# Mutating a minibinder against tumor necrosis factor receptor superfamily member 25

The target is tumor necrosis factor receptor superfamily member 25 from Sauria.

Target sequence: MDKAPPPSRSLQQGRNLYTVINAVPVRRWKEFVRGLGLQDGEIELVELEHSQFREQQYEMLKRWCQQRGASLAAILDTLEAMQLGGCAQELKEKLQVEHLRGIP

Starting minibinder: SEEERRRRAKKLAENVEKDIESARRLIEKAKKKGKLSEEVVEIFEMEVEQFEEKLKKAEKFGLPELIEKIKKMIEELKERVEELEEKLQ

The two are predicted to dock like this:
């Protein structure tokens, strides 16, 4: 098995989730997670359960990553659809660096 | 009773609205001092907006226990703002 693990498995690690969080403008976060496919009810529940915004972001991404179809490509496509292509490219580069560090 | 719970929720919500105003003033003071980054200020402002939205819903549905929880969240936010300012002096 010579293939690298799919990006979605690498993405589920907590430090990778924070890399995604830091790439998205704070005021556009809800637009982003709706674009990923989280339902408003899921978003509202997380907002109720966590008072701190950064904890909300982490929980929303964690839940989304456990769903079918979660992938780095979906994140990048969503950012491109939001006209945040610069953020998408920077995120892609950062996650590639972090993945290479974990594999000798 | 349900009427008593709604009355209690309304009274609690009025008090918590003052706490929200206090939190906004604290964040604005921190913003004017320039000690906190624009991103951090935006995060605190968004959290206060969420508390206000939650408060309106909790009052509408007569949920005093949820209103008490929101009050605690506001108190914790104010502590975080003050602690972060102290750290960044």
């Amino acid at each position: 098995m010579d293939k690298a693990p799919p990006p979605s498995r690498s993405l589920q690690q907590g430090r990778n989730l924070y890399t995604v969080i830091n790439a998205v403008p704070v005021r556009r976060w809800k637009e982003f997670v709706r674009g990923l496919g989280l339902q408003d009810g899921e978003i509202e529940l997380v907002e109720l359960e966590h008072s701190q915004f950064r904890e909300q972001q982490y929980e929303m991404l964690k839940r989304w990553c456990q769903q079918r179809g979660a992938s780095l490509a979906a994140i990048l496509d969503t950012l491109e659809a939001m006209q945040l292509g610069g953020c998408a490219q920077e995120l892609k580069e950062k996650l590639q660096v972090e993945h290479l560090r974990g594999i000798p | 009773s349900e009427e008593e719970r709604r009355r209690r929720a309304k009274k609690l919500a009025e008090n918590v609205e003052k706490d929200i105003e206090s939190a906004r003033r604290l964040i604005e003071k921190a913003k004017k001092k320039g000690k906190l980054s624009e991103e951090v200020v935006e995060i605190f402002e968004m959290e206060v907006e969420q508390f206000e939205e939650k408060l309106k819903k909790a009052e509408k549905f007569g949920l005093p226990e949820l209103i008490e929880k929101i009050k605690k969240m506001i108190e914790e936010l104010k502590e975080r703002v003050e602690e972060l300012e102290e750290k960044l002096q």

All structures and effects described here come from computational prediction, and none is measured.

## E39Q/M73L/R80L

The starting design serves as the template, meaning the best design so far. Its E39, on helix 2, touches target V26 and forms a salt bridge with target R54. On helix 3, M73 touches target S51 and R80 touches target Q52. Replacing them with glutamine and two leucines makes the modelled interaction much weaker. No reliable complex is predicted. Losing the salt bridge may contribute, but this mutant cannot separate the three mutations.

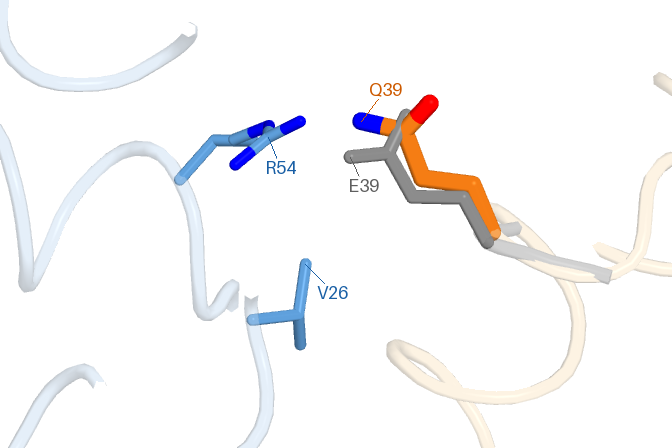
E39Q overlaid on the template's pose, with the old side chain gray, the new one orange, and target V26 and R54 blue. Throughout, dashed lines are the polar contacts of just the one model drawn; the text follows the consensus of the predictions, so the two can differ.

## E39F/E42H/E45Y

Three helix 2 glutamates become ring-bearing residues. E39 pairs with target R54, while E42 rests against target R27 and E45 forms a salt bridge with it. Predicted affinity decreases sharply. The binder has no dependable placement, plausibly because the target's arginines have lost acidic partners.

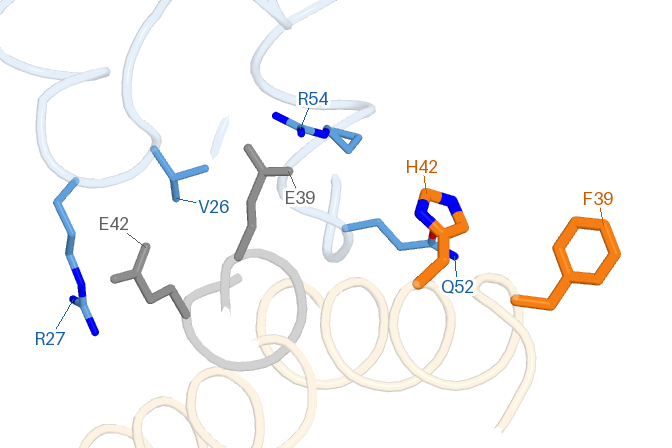
E39F and E42H overlaid on the template's pose, near target V26, R27 and R54.

## K54L

Binder K54, on helix 2, lies against target E47 and hydrogen bonds to its backbone. With leucine here, the predicted effect is about neutral, and the template stays. L54 touches target L48 instead, and binder I43 picks up target R54. New hydrophobic packing may offset the lost hydrogen bond.

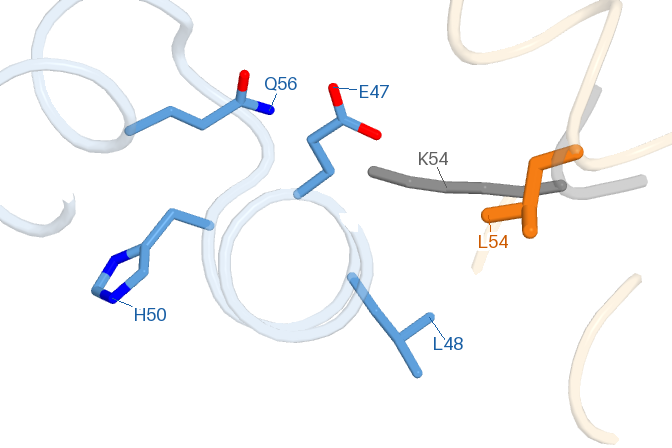
K54L beside target E47, L48, H50 and Q56.

## R80T

This mutation shortens binder R80, which leans on target Q52, and removes its charge. It is predicted to weaken binding greatly. T80 makes no lasting contact with the target, although binder I43 again gains target R54. Threonine is probably too short to span the gap from helix 3.

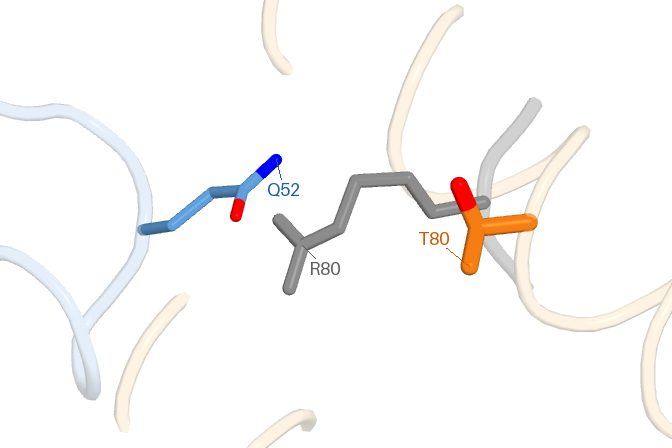
R80T with target Q52.

## E47K/E49K/F51W

In the middle of helix 2, binder E47 touches target Q52 and F53 and hydrogen bonds to the F53 backbone. Binder E49 forms a salt bridge with target R27, and binder F51 touches target S51. The predicted effect of two charge reversals and a larger ring is strongly negative. No trustworthy arrangement emerges. Lysine cannot accept a hydrogen bond as glutamate does and may be repelled by R27, though each mutation's share is unknown.

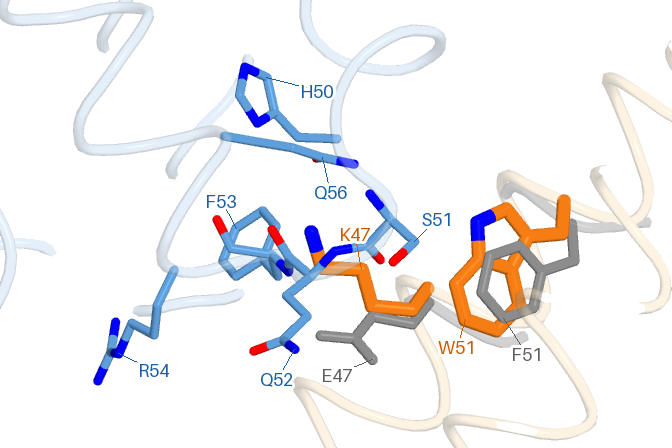
E47K and F51W overlaid on the template's pose, near target S51, Q52 and F53.

## K57R/L66Y/R80A

Binder K57 on helix 2 only grazes target E44, and L66 on helix 3 only grazes target L48. R80 contacts target Q52. With all three replaced, the modelled interaction gets weaker. Y66 now rests on L48, but neither R57 nor A80 holds a contact. Given R80T, the missing arginine is a likely cause, perhaps partly offset by the tyrosine.

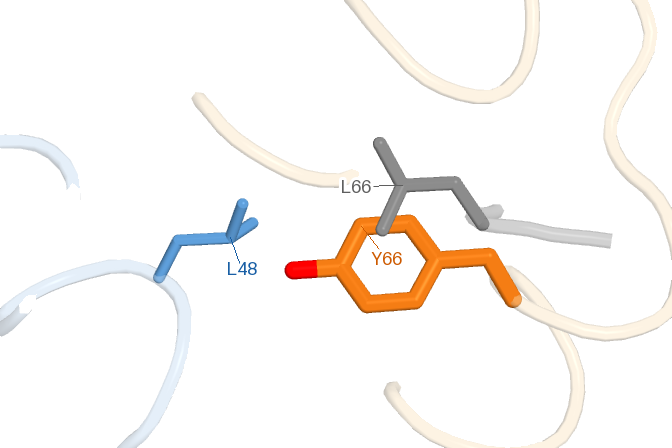
L66Y with target L48.

## R80L

Leucine now replaces binder R80, the neighbor of target Q52, with no accompanying mutation. Predicted affinity decreases steeply, and the binder cannot be placed with confidence. This mutation alone could therefore account for the first mutant's result. Neither threonine nor leucine stands in for arginine, suggesting that its length or charged tip matters.

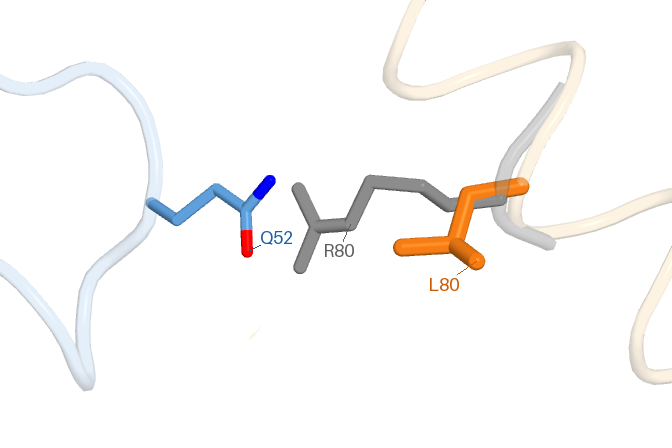
R80L overlaid on the template's pose, near target Q52.

## E39F/I43A/E47R

These positions follow one face of helix 2. E39 pairs with target R54, I43 sits against target V26 and F53, and binder E47 bonds to the F53 backbone. Together the mutations are predicted to weaken binding severely. The model settles on no clear complex, probably because ionic, hydrophobic and hydrogen-bonding partners are removed at once.

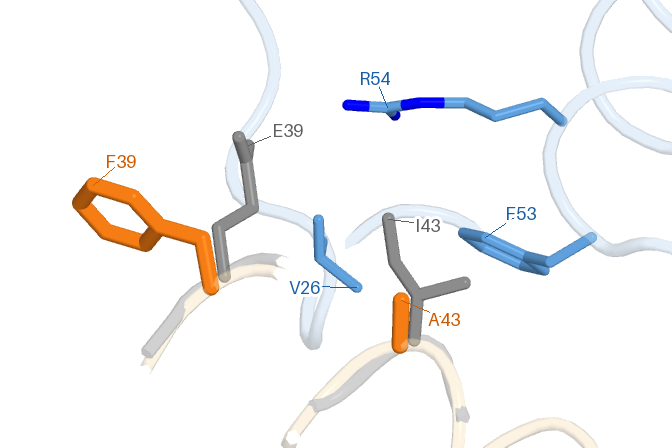
E39F and I43A overlaid on the template's pose, near target V26, F53 and R54.

## E42Q/I43A/R80N

Binder E42 touches target R27, I43 touches target V26 and F53, and R80 touches target Q52. Neutralizing the first and shortening the others makes the modelled interaction far weaker. The bound position is uncertain. Losing R80 may be enough to explain this, so the cost of E42Q or I43A remains unresolved.

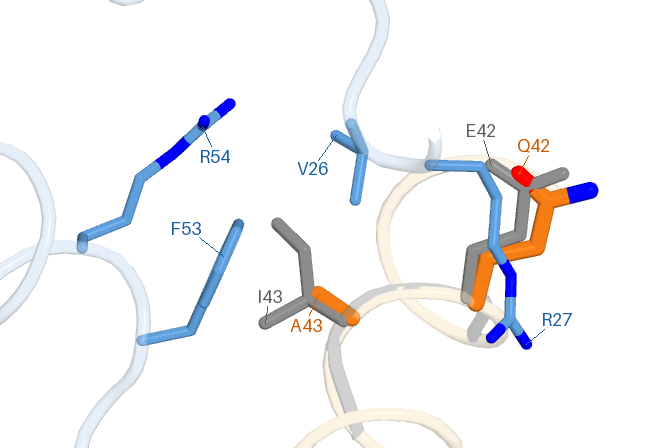
I43A and E42Q overlaid on the template's pose, near target V26, R27 and F53.

## E42N

Binder E42, alongside target R27, becomes a shorter, neutral amide. The predicted effect is negative and large. Yet N42 hydrogen bonds to R27 and touches target V26, while binder I43 gains target R54. These contacts do not explain the loss; one possibility is that negative charge near R27 is worth more than a neutral hydrogen bond.

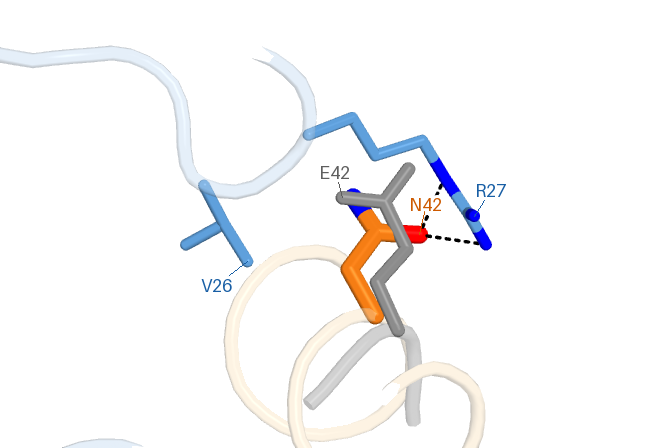
E42N with target V26 and R27.

## I43L

Binder I43 lies against the hydrophobic target residues V26 and F53. Leucine keeps its size but moves the branch point. Predicted affinity decreases greatly. L43 retains both neighbors and adds target R54, so the contacts offer no explanation. The site may prefer the particular shape of isoleucine.

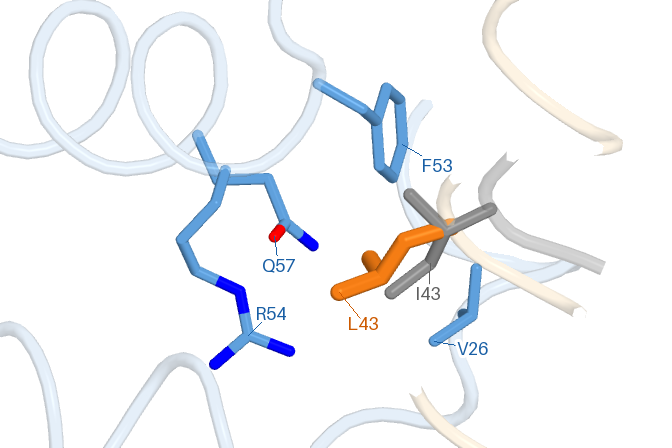
I43L among target V26, F53, R54 and Q57.

## M46L

One turn further along helix 2, M46 touches target V26, R27 and F53. Leucine here is predicted to strengthen binding, and this mutant becomes the template. L46 touches only F53 in this model, and binder I43 gains target R54. That gain also appears in weaker mutants, so it is unlikely to be the whole cause. Leucine, being less flexible than methionine, may cost less to fix in place.

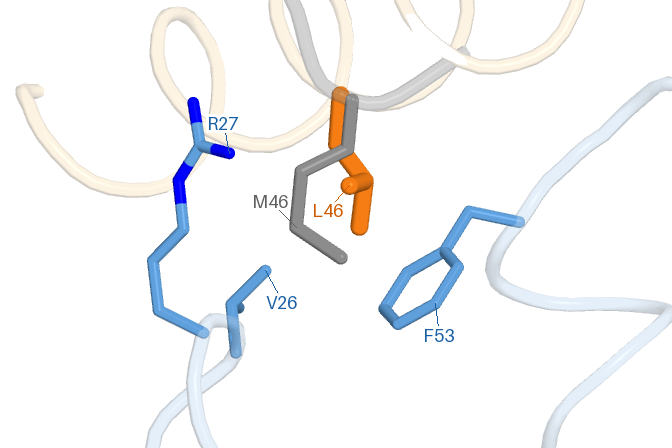
M46L with target V26, R27 and F53.

## E47R/E49W/K54H

In the template carrying M46L, binder E47 bonds to the backbone of target F53, E49 pairs with target R27, and K54 bonds to the backbone of target E47. The modelled interaction gets much weaker when all three change. No convincing complex forms. As with earlier mutants, a positive residue at binder position 47 is a suspect, but it is never tested alone.

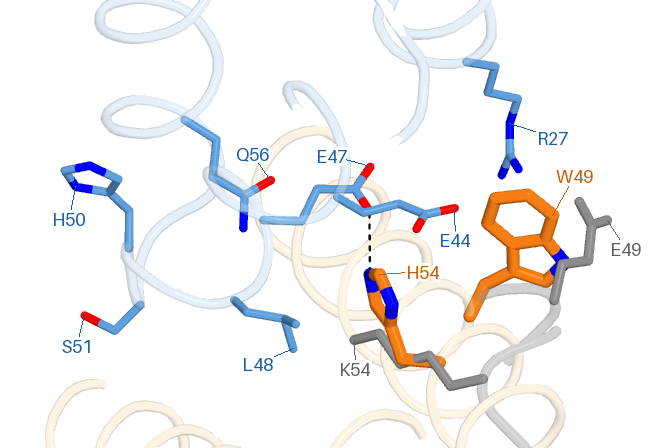
K54H and E49W with target residues including R27, E47 and L48.

## E49D/Q50M/E76D

Binder E49 forms a salt bridge with target R27, and its neighbor Q50 hydrogen bonds to target Q56. E76, on helix 3, has no stable contact. This combination is predicted to weaken binding. D49 loses R27, M50 lies against target E47 and Q56 without the hydrogen bond, and D76 brushes target S51. Binder E39 also loses target V26. Binder K54 trades its backbone bond for a salt bridge with target E47, and K57 gains one with target E44, but these apparently fail to repay the losses.

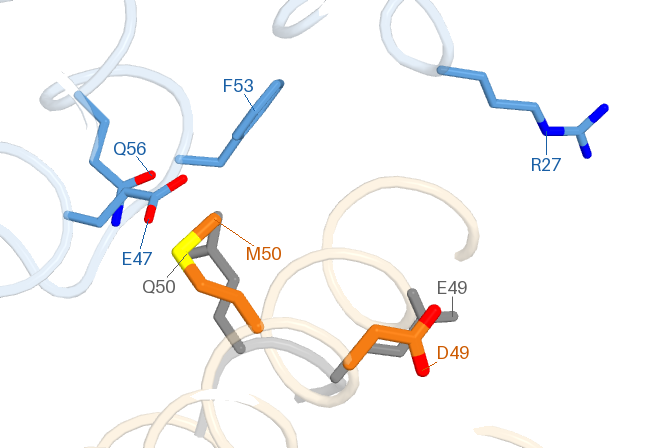
Q50M and E49D with target R27, E47, F53 and Q56.

## E39D/E42L/E47L

In this template, E39 and E42 both touch target V26 and form salt bridges with target R54 and R27, respectively. Binder E47 bonds to the backbone of target F53. Shortening one acid and turning the others into leucine has a strongly negative predicted effect. The binder's placement is unreliable. Leucine can supply neither charge nor a side-chain hydrogen bond, a likely problem at these sites.

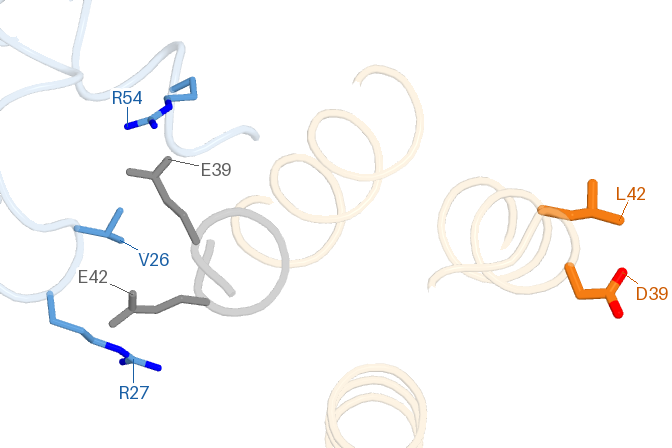
E42L and E39D overlaid on the template's pose, near target V26, R27 and R54.

## Q50E

Binder Q50, which hydrogen bonds to target Q56, becomes an acid of nearly the same shape. Predicted affinity decreases sharply. E50 keeps the bond but sits close to target E47, and repulsion between the acids is the likely penalty. Nearby, binder K54 touches that glutamate but loses the bond to its backbone, while binder K69 gains one to the backbone of target L48.

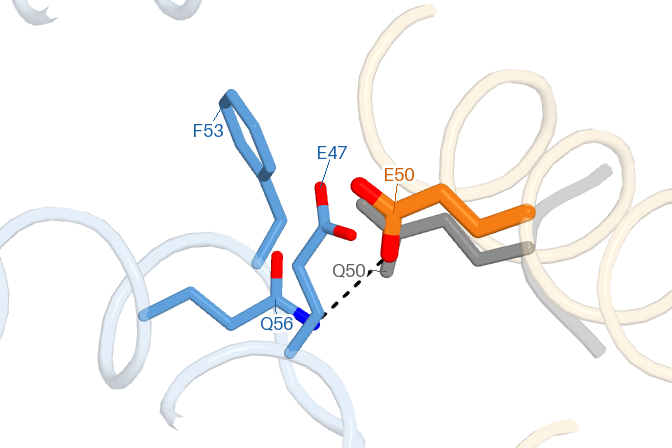
Q50E with target E47, F53 and Q56.

## M73F/I74V/E82K

All three positions lie on helix 3, where M73 touches target S51 and neither I74 nor E82 keeps a target contact. The modelled interaction gets stronger, and the mutant becomes the template. F73 spreads across target L48, H50 and S51. Binder Q50 and K54 now lie against target E47, with K54 exchanging its backbone bond for a salt bridge. Because V74 and K82 stay off the interface, the broad aromatic ring is the likeliest contributor, although no mutant isolates it.

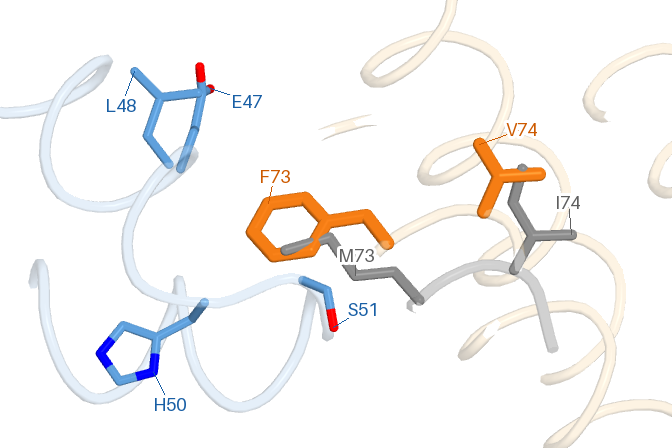
M73F and I74V with target E47, L48, H50 and S51.

## M46L/M73F/I74V/E82K and the target's preferences

The best design overall carries M46L/M73F/I74V/E82K, and its predicted binding is far stronger than that of the starting design.

Final sequence: SEEERRRRAKKLAENVEKDIESARRLIEKAKKKGKLSEEVVEIFELEVEQFEEKLKKAEKFGLPELIEKIKKFVEELKERVKELEEKLQ

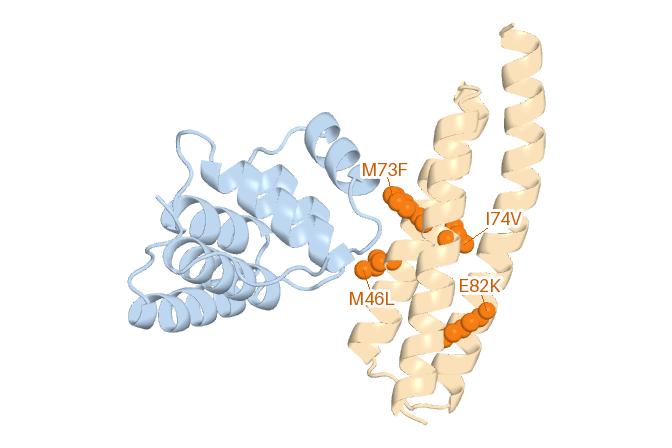
The final complex, with the target pale blue, the binder pale orange, and side chains that differ from the start as orange spheres.

The predictions favor a helix 2 that offers acids to the target's arginines: E39 for R54, and E42 and E45 for R27. Beside these, they favor isoleucine at 43 and leucine at 46 over the target patch around V26 and F53. In the final model, I43 touches target V26, F53 and R54, while L46 touches target V26 and R27.

Further along, the favored binder keeps E47 to accept a hydrogen bond from the backbone of target F53, F51 against target S51, and a neutral Q50 to bond with target Q56. The target then turns acidic, and its E47 and E44 pair with binder K54 and K57, although leucine is tolerated at 54 in the starting design.

On helix 3, the predictions favor the long R80 against target Q52 and, probably, an aromatic ring at 73. Binder K69 and E76 add hydrogen bonds to the target's L48 backbone and S51, respectively.

The clearest changes to avoid, each modelled alone, are threonine or leucine at binder position 80, asparagine at 42, leucine at 43 and glutamate at 50. Combinations that strip several acids from helix 2 or reverse their charge are also predicted to weaken binding greatly.